Engineer: The target is a NUDIX hydrolase from Bacillales: MFVWEGSAAVCVNDHRQLLMVLQGTPEEPKRWSVPSGGKKPGETLQECCVREVWEETGFVARIRREMWVKRMKSNDAQITVHYFETEIIGGHPRLHDPDGLIHEVAWISPEALEHLELSFPEDRDPLLSVLRSRRSP

The starting minibinder is: MEMTPEEREAYEEFMYSLKGYNLTKDKLIDRMIFARVFPDEREEYEKAVEMLLKRLEKVTERFKQKEKEYKEKMKELRQ

Co-folded model of the target and the binder:
């Protein structure tokens, strides 16, 4: 039984846009997701979330709160992903990825999110709900 | 603050190579698990695993080379 536990960042700017990355190997279809990845030994889930934001986007994030948990399972594997509300406190996006895995870092509007091809289509509705619950002053 | 421009450049190249190594390894592990959890995409994820394994070899060599270069540069500048 493989057990996987990781973190995902839900980061929304003052314009109701969600931080997302376009990723994939050269042979995979390129798809969008929020910054996310698996927890390392000795790391908290919050530390994992901040590290994944930095690794995938170049931004430095701070955790605000835990939002929800996604669980997926099969006969021989289980994935648990903890979604955290985050805010960007520094850093800047990397414009080039010599490894060819992260192709774009962008702030995504709710309208765009409705149509983007996502790595995890089940995330669309919860993420849209977050964006639609925000009000621009 | 204490780093010269040369030291900073070498450190940044090393850190970017480490970032690439870590990212590649994380994505490999993700696809290995996803192949077991998402049966409709299993073949896609298994192909990605093959490619990421080959890429991991390349990024590991790059990381080790940049680490060596960084350590040698720091030795040169410690006089």
């Amino acid at each position: 039984m493989f057990v996987w536990e990781g973190s995902a960042a839900v980061c929304v700017n003052d314009h109701r846009q969600l931080l997302m990355v376009l990723q994939g190997t050269p042979e995979e279809p390129k798809r969008w997701s929020v910054p996310s990845g698996g927890k390392k030994p000795g790391e908290t889930l919050q530390e994992c979330c901040v590290r994944e934001v930095w690794e995938e986007t170049g931004f430095v994030a701070r955790i605000r709160r835990e939002m929800w948990v996604k669980r997926m399972k099969s006969n021989d594997a289980q994935i648990t992903v903890h979604y955290f509300e985050t805010e960007i406190i520094g850093g800047h996006p990397r414009l080039h990825d010599p490894d060819g895995l992260i192709h774009e870092v962008a702030w995504i509007s709710p309208e765009a999110l409705e149509h983007l091809e996502l790595s995890f289509p089940e995330d669309r509705d919860p993420l849209l709900s977050v964006l639609r619950s925000r009000r621009s002053p | 603050m204490e780093m010269t421009p040369e030291e900073r450049e070498a450190y940044e190249e090393f850190m970017y190579s480490l970032k690439g190594y870590n990212l590649t390894k994380d994505k490999l592990i993700d696809r290995m698990i996803f192949a077991r959890v998402f049966p409709d995409e299993r073949e896609e994820y298994e192909k990605a695993v093959e490619m990421l394994l080959k890429r991991l070899e390349k990024v590991t060599e790059r990381f080790k080379q940049k680490e060596k270069e960084y350590k040698e540069k720091m030795k040169e500048l410690r006089q």

Analyst: All structures and binding changes here are computational predictions, not measurements.

Engineer: What does D30L do? The binder's Asp30, in helix 1, rests against target Trp4.

Analyst: It ranks about level, so the starting design remains the parent. Leucine keeps Trp4 and adds target Phe120, but binder Asp26 loses its salt bridges to target Lys40 and Arg51, which may cancel the extra packing.

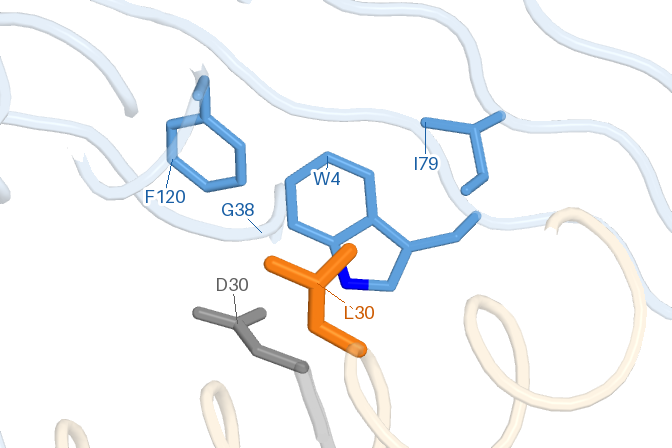
D30L near target Trp4 and Phe120, with the old side chain gray, the new one orange and target residues blue. These views use one predicted model apiece and draw its polar contacts as dashes; some don't hold up in repeat predictions, and the text doesn't count them.

Engineer: And K19R+I33Q+R36A+V59T? In helix 1, Lys19 touches target Trp54 and Glu55, Ile33 meets target Phe2, Trp4 and Ile79, and Arg36 pairs with target Asp76. Val59, in helix 2, contacts target Asp99.

Analyst: This mutant ranks worse and is dropped. It has no reliable modelled placement, so no single substitution can be blamed.

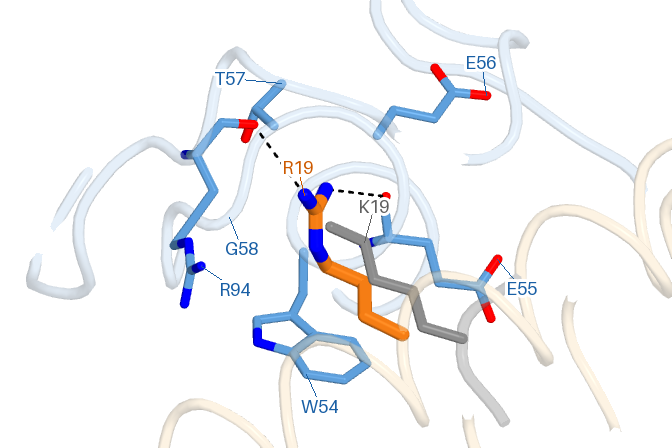
K19R with target Trp54, Glu55 and Arg94.

Engineer: What about M51F, where the helix 2 methionine lies against target Glu27?

Analyst: The predicted effect is positive, and this becomes the parent. Phe51 settles on target Thr25 and Pro26, probably because a flat ring fits this loop better than a flexible chain.

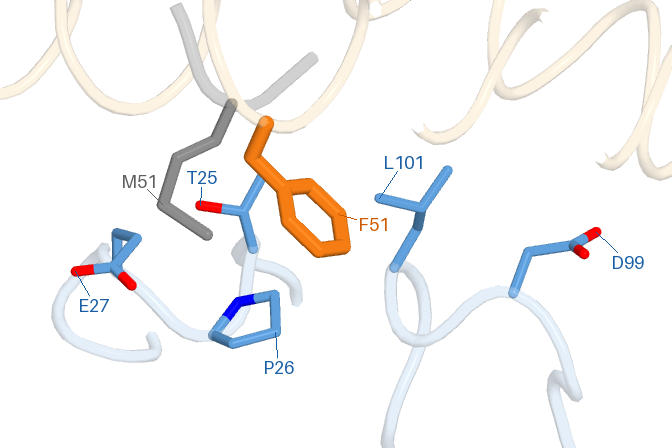
M51F beside target Thr25, Pro26 and Glu27.

Engineer: How does M15F+N22D+L23I+K27E fare in helix 1? Met15 has no steady partner, Asn22 grazes target Glu55, and Leu23 touches target Leu101. Lys27 hydrogen-bonds to target Gln23 and pairs with target Glu56.

Analyst: It ranks far worse, and the parent stays. No dependable pose emerges. Two new acids facing target glutamates could be repelled, though the substitutions aren't separated.

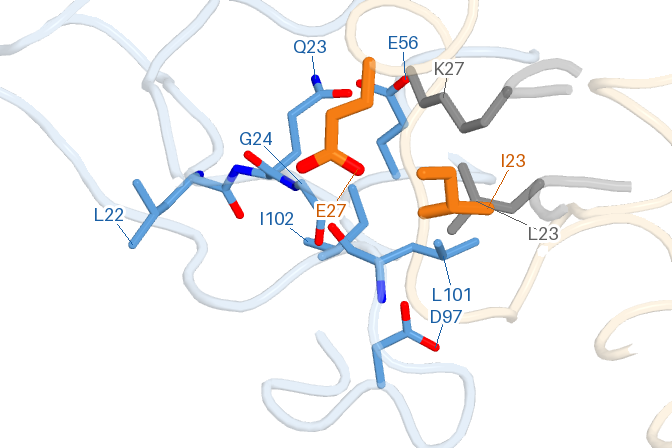
L23I+K27E laid onto the parent's pose, near target Gln23, Glu56 and Leu101.

Engineer: The binder's Arg31, in helix 1, forms a salt bridge with target Glu28. What happens with R31T?

Analyst: It is predicted to destabilize the complex greatly and is discarded. The placement becomes uncertain, but short, neutral threonine presumably cannot replace that charge pair.

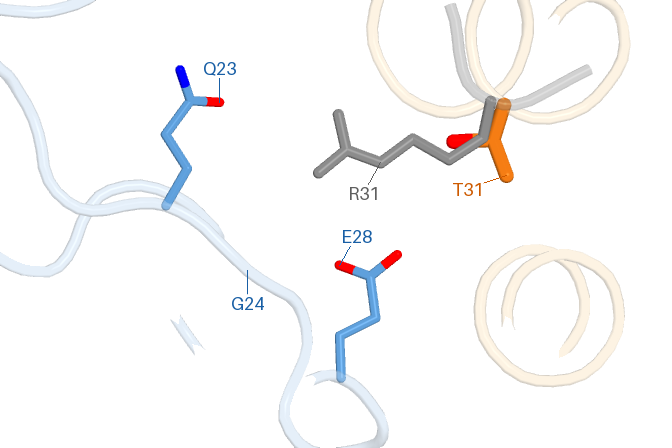
R31T with target Gln23, Gly24 and Glu28.

Engineer: And K27P, at the lysine that meets target Gln23 and Glu56?

Analyst: That gives a far poorer predicted binder, also discarded, with no trustworthy pose. Proline removes the positive charge and tends to break helices, and either could explain it.

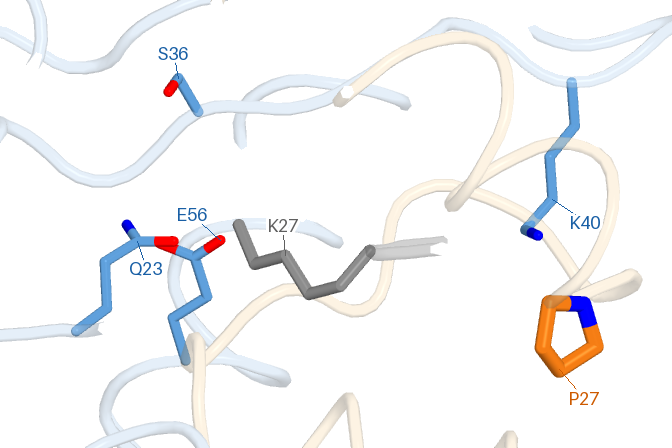
K27P laid onto the parent's pose, near target Gln23 and Glu56.

Engineer: What about F34K+F51S? Phe34, in helix 1, touches target Ile79 and Phe120, while Phe51 covers target Thr25 and Pro26.

Analyst: The predicted effect is neutral, so both phenylalanines stay. Lys34 still touches Phe120 and hydrogen-bonds to target Ser119, while Ser51 bonds to target Glu27. These polar contacts may offset the lost packing.

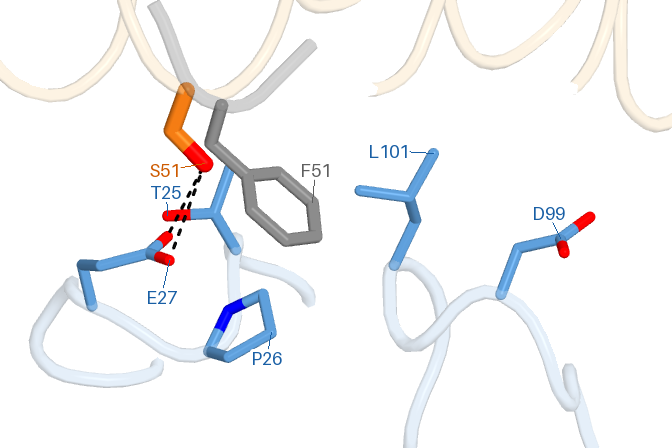
F51S beside target Thr25, Pro26 and Glu27.

Engineer: Consider K27Q+R36K+A48K+R62N. Lys27 and Arg36 pair with target Glu56 and Asp76. In helix 2, Ala48 touches target Glu28 and Arg62 pairs with target Asp99.

Analyst: It ranks far worse and is dropped, with no reliable placement. Losing Lys27 is a plausible cause, since every mutant replacing it falls sharply, but the other substitutions may contribute.

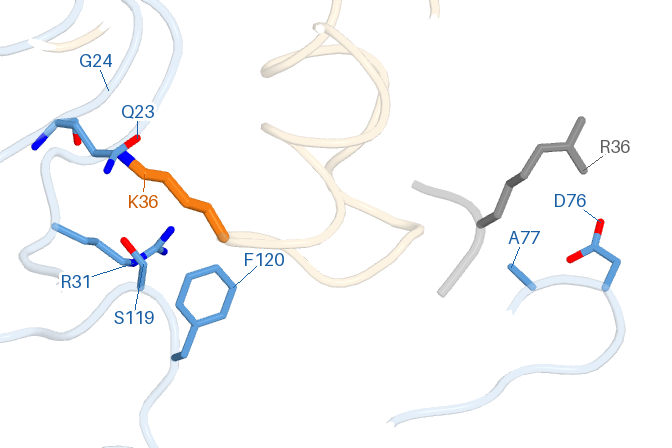
R36K laid onto the parent's pose, with target Asp76 and Ala77.

Engineer: Tyr16, in helix 1, leans on target Arg94. What does Y16L do?

Analyst: The ranking hardly moves, and the parent is unchanged. Leu16 finds no steady partner, suggesting that the tyrosine's contact contributes little in this parent.

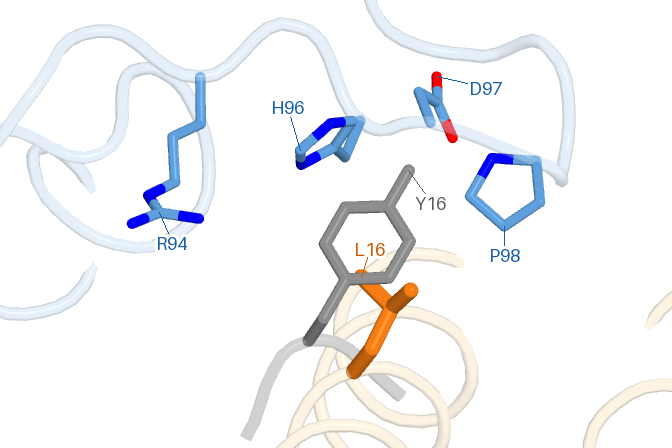
Y16L near target Arg94 and His96.

Engineer: And R55Y? This helix 2 arginine touches target Asp99 and hydrogen-bonds to its backbone.

Analyst: It is a comparable predicted binder, so Arg55 stays. Tyrosine still touches Asp99 and bonds to target Asp97 instead, apparently an even exchange.

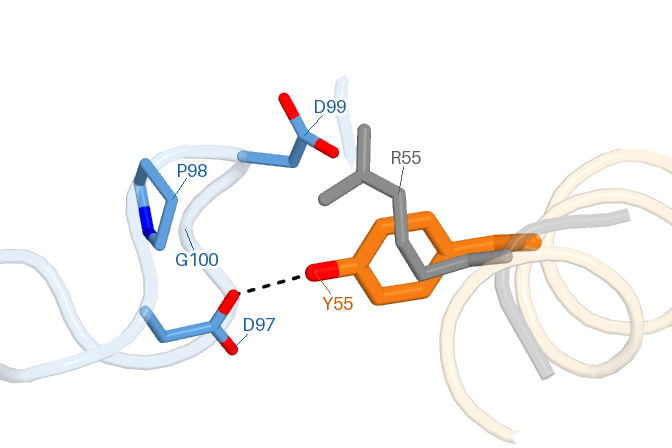
R55Y beside target Asp97 and Asp99.

Engineer: What about K19R alone, at the lysine lying against target Trp54 and Glu55?

Analyst: It is predicted to stabilize the complex and becomes the parent. Arg19 keeps both contacts, bonds to the Glu55 backbone and forms salt bridges with target Asp97 and Asp99. Its broad charged group probably gains enough to outweigh the nearby positive charge of target Arg94. That points to the other substitutions in the earlier K19R combination as the trouble, although the parent differs.

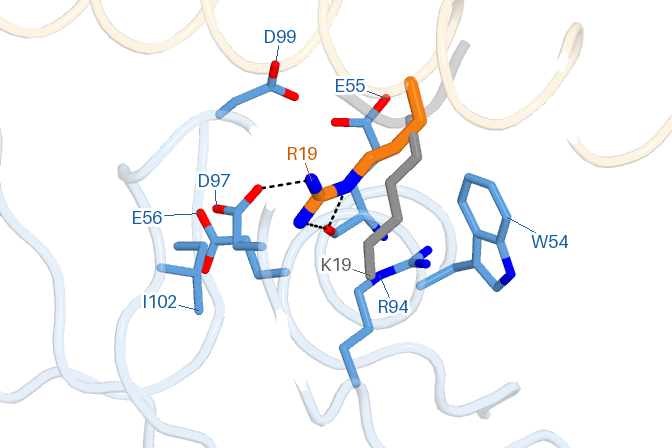
K19R among target Trp54, Glu55, Arg94, Asp97 and Asp99.

Engineer: How about N22K+L23M+T24W+D30S in helix 1? Asn22 grazes target Glu55, Leu23 touches target Leu101, Thr24 just reaches that leucine, and Asp30 hydrogen-bonds to target Trp4.

Analyst: The predicted effect is negative, so the parent stands. Trp24 meets target Asp99 and Leu101, and Met23 moves to target Ile102. Lys22 has no steady partner, Ser30 touches Trp4 without the hydrogen bond, and Arg19 loses target Asp97. Those losses may outweigh the added packing.

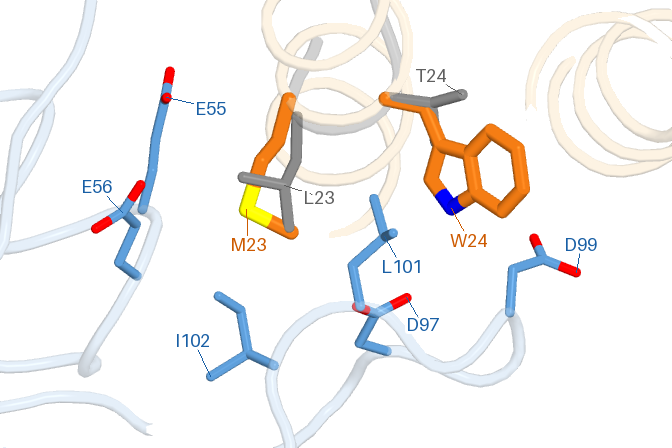
L23M+T24W near target Asp99, Leu101 and Ile102.

Engineer: And N22T, at that asparagine brushing target Glu55?

Analyst: It ranks worse and isn't kept. Thr22 gains a hydrogen bond to Glu55, but Arg19 loses its salt bridge to target Asp97 and Arg36 leaves target Ala77. The local gain seems to cost more elsewhere.

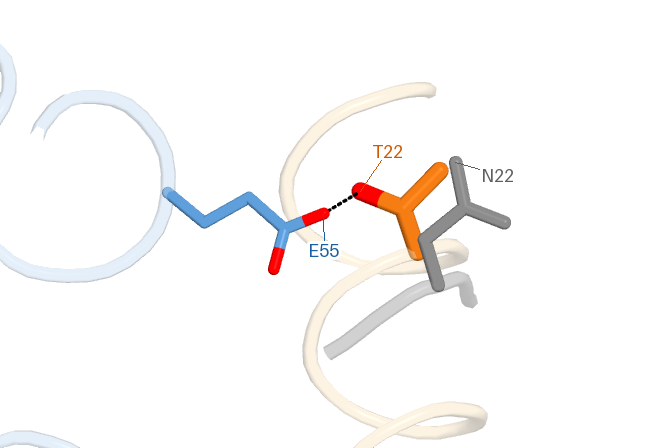
N22T beside target Glu55.

Engineer: What does Y16F+D30Q do? Tyr16 touches target Arg94, and Asp30 rests on and bonds to target Trp4.

Analyst: This is a better predicted binder and the new parent. Phe16 keeps Arg94 and adds target Pro98. Gln30 touches Trp4 without the bond, and binder Phe34 joins it there. Extra nonpolar contact may help, but neither substitution can be credited alone.

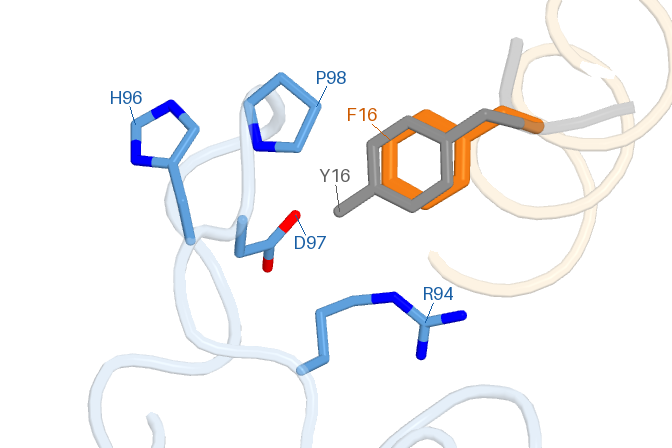
Y16F near target Arg94 and Pro98.

Engineer: And E44M? In helix 2, Glu44 touches target Pro29 and pairs with the target's Arg31, while sitting near the like charge of target Glu28.

Analyst: It is predicted to destabilize the complex, so Glu44 stays. Methionine lies against Glu28 and Pro29 but gives up the salt bridge, and Arg19 again loses target Asp97. Relieving the repulsion apparently doesn't cover those losses.

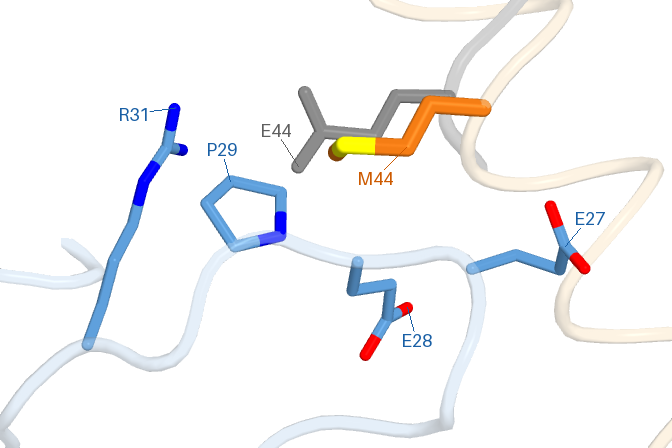
E44M with target Glu28, Pro29 and Arg31.

Engineer: What about N22T+D26S+E44M+R55Y? Asn22 now bonds to target Lys40 and Glu55, and Asp26, in helix 1, sits near target Glu52. Glu44 pairs with target Arg31, and Arg55 bonds to the backbone of target Asp99.

Analyst: It ranks better and becomes the parent. The binder shifts: Thr22 hydrogen-bonds to target Glu55, Ser26 to target Arg51 and Glu55, and Tyr55 to target Asp97, while Met44 touches target Glu28. Binder Glu13 and Met15 gain target Arg94 and Trp54, respectively.

Singly, N22T and E44M rank worse and R55Y is neutral. Removing Asp26's charge beside target glutamates may allow a pose that suits them, but D26S never appears alone, so the gain belongs to the combination.

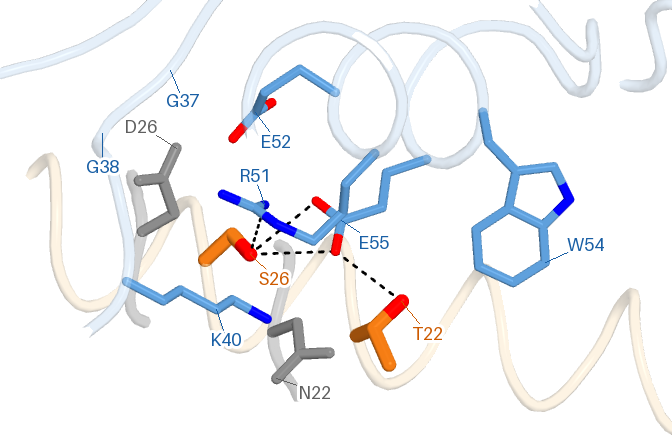
D26S+N22T near target Lys40, Arg51, Glu52 and Glu55.

Engineer: Which design is best overall?

Analyst: That mutant, which ranks far better than the start and has a confidently predicted interface. It carries Y16F+K19R+N22T+D26S+D30Q+E44M+M51F+R55Y.

Its sequence is: MEMTPEEREAYEEFMFSLRGYTLTKSKLIQRMIFARVFPDEREMYEKAVEFLLKYLEKVTERFKQKEKEYKEKMKELRQ

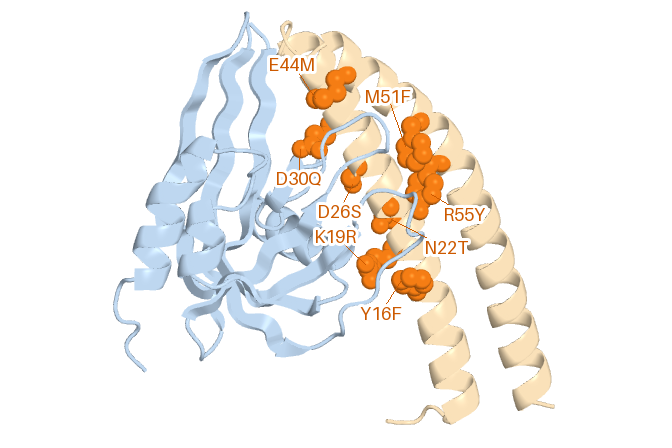
The final complex, with the target pale blue, the binder pale orange and side chains that differ from the start as orange spheres.

Engineer: What does this target want from a binder?

Analyst: The predictions favor positive side chains on helix 1: Lys27 facing target Glu52 and Glu56, and Arg31 facing target Glu28. They prefer arginine at 19, which in the final pose bonds to the target backbone at Trp54, Glu55 and Arg94.

Around these, they favor nonpolar packing, especially Phe51 on target Thr25 and Pro26, though serine is tolerated there alongside F34K. Leu23 covers target Leu101, Phe16 lies along target Arg94 to His96, and Ile33, Val37 and Phe38 cover the target patch around Trp4, Met72 and Ile79. Small, neutral hydrogen-bonding residues at 22 and 26 are favored in combination with Met44 and Tyr55.

They disfavor replacing binder Lys27 or Arg31, putting proline mid-helix, and making N22T or E44M alone. Adding acids opposite the target's glutamates also looks unfavorable, as does gaining a local contact at the cost of an existing salt bridge.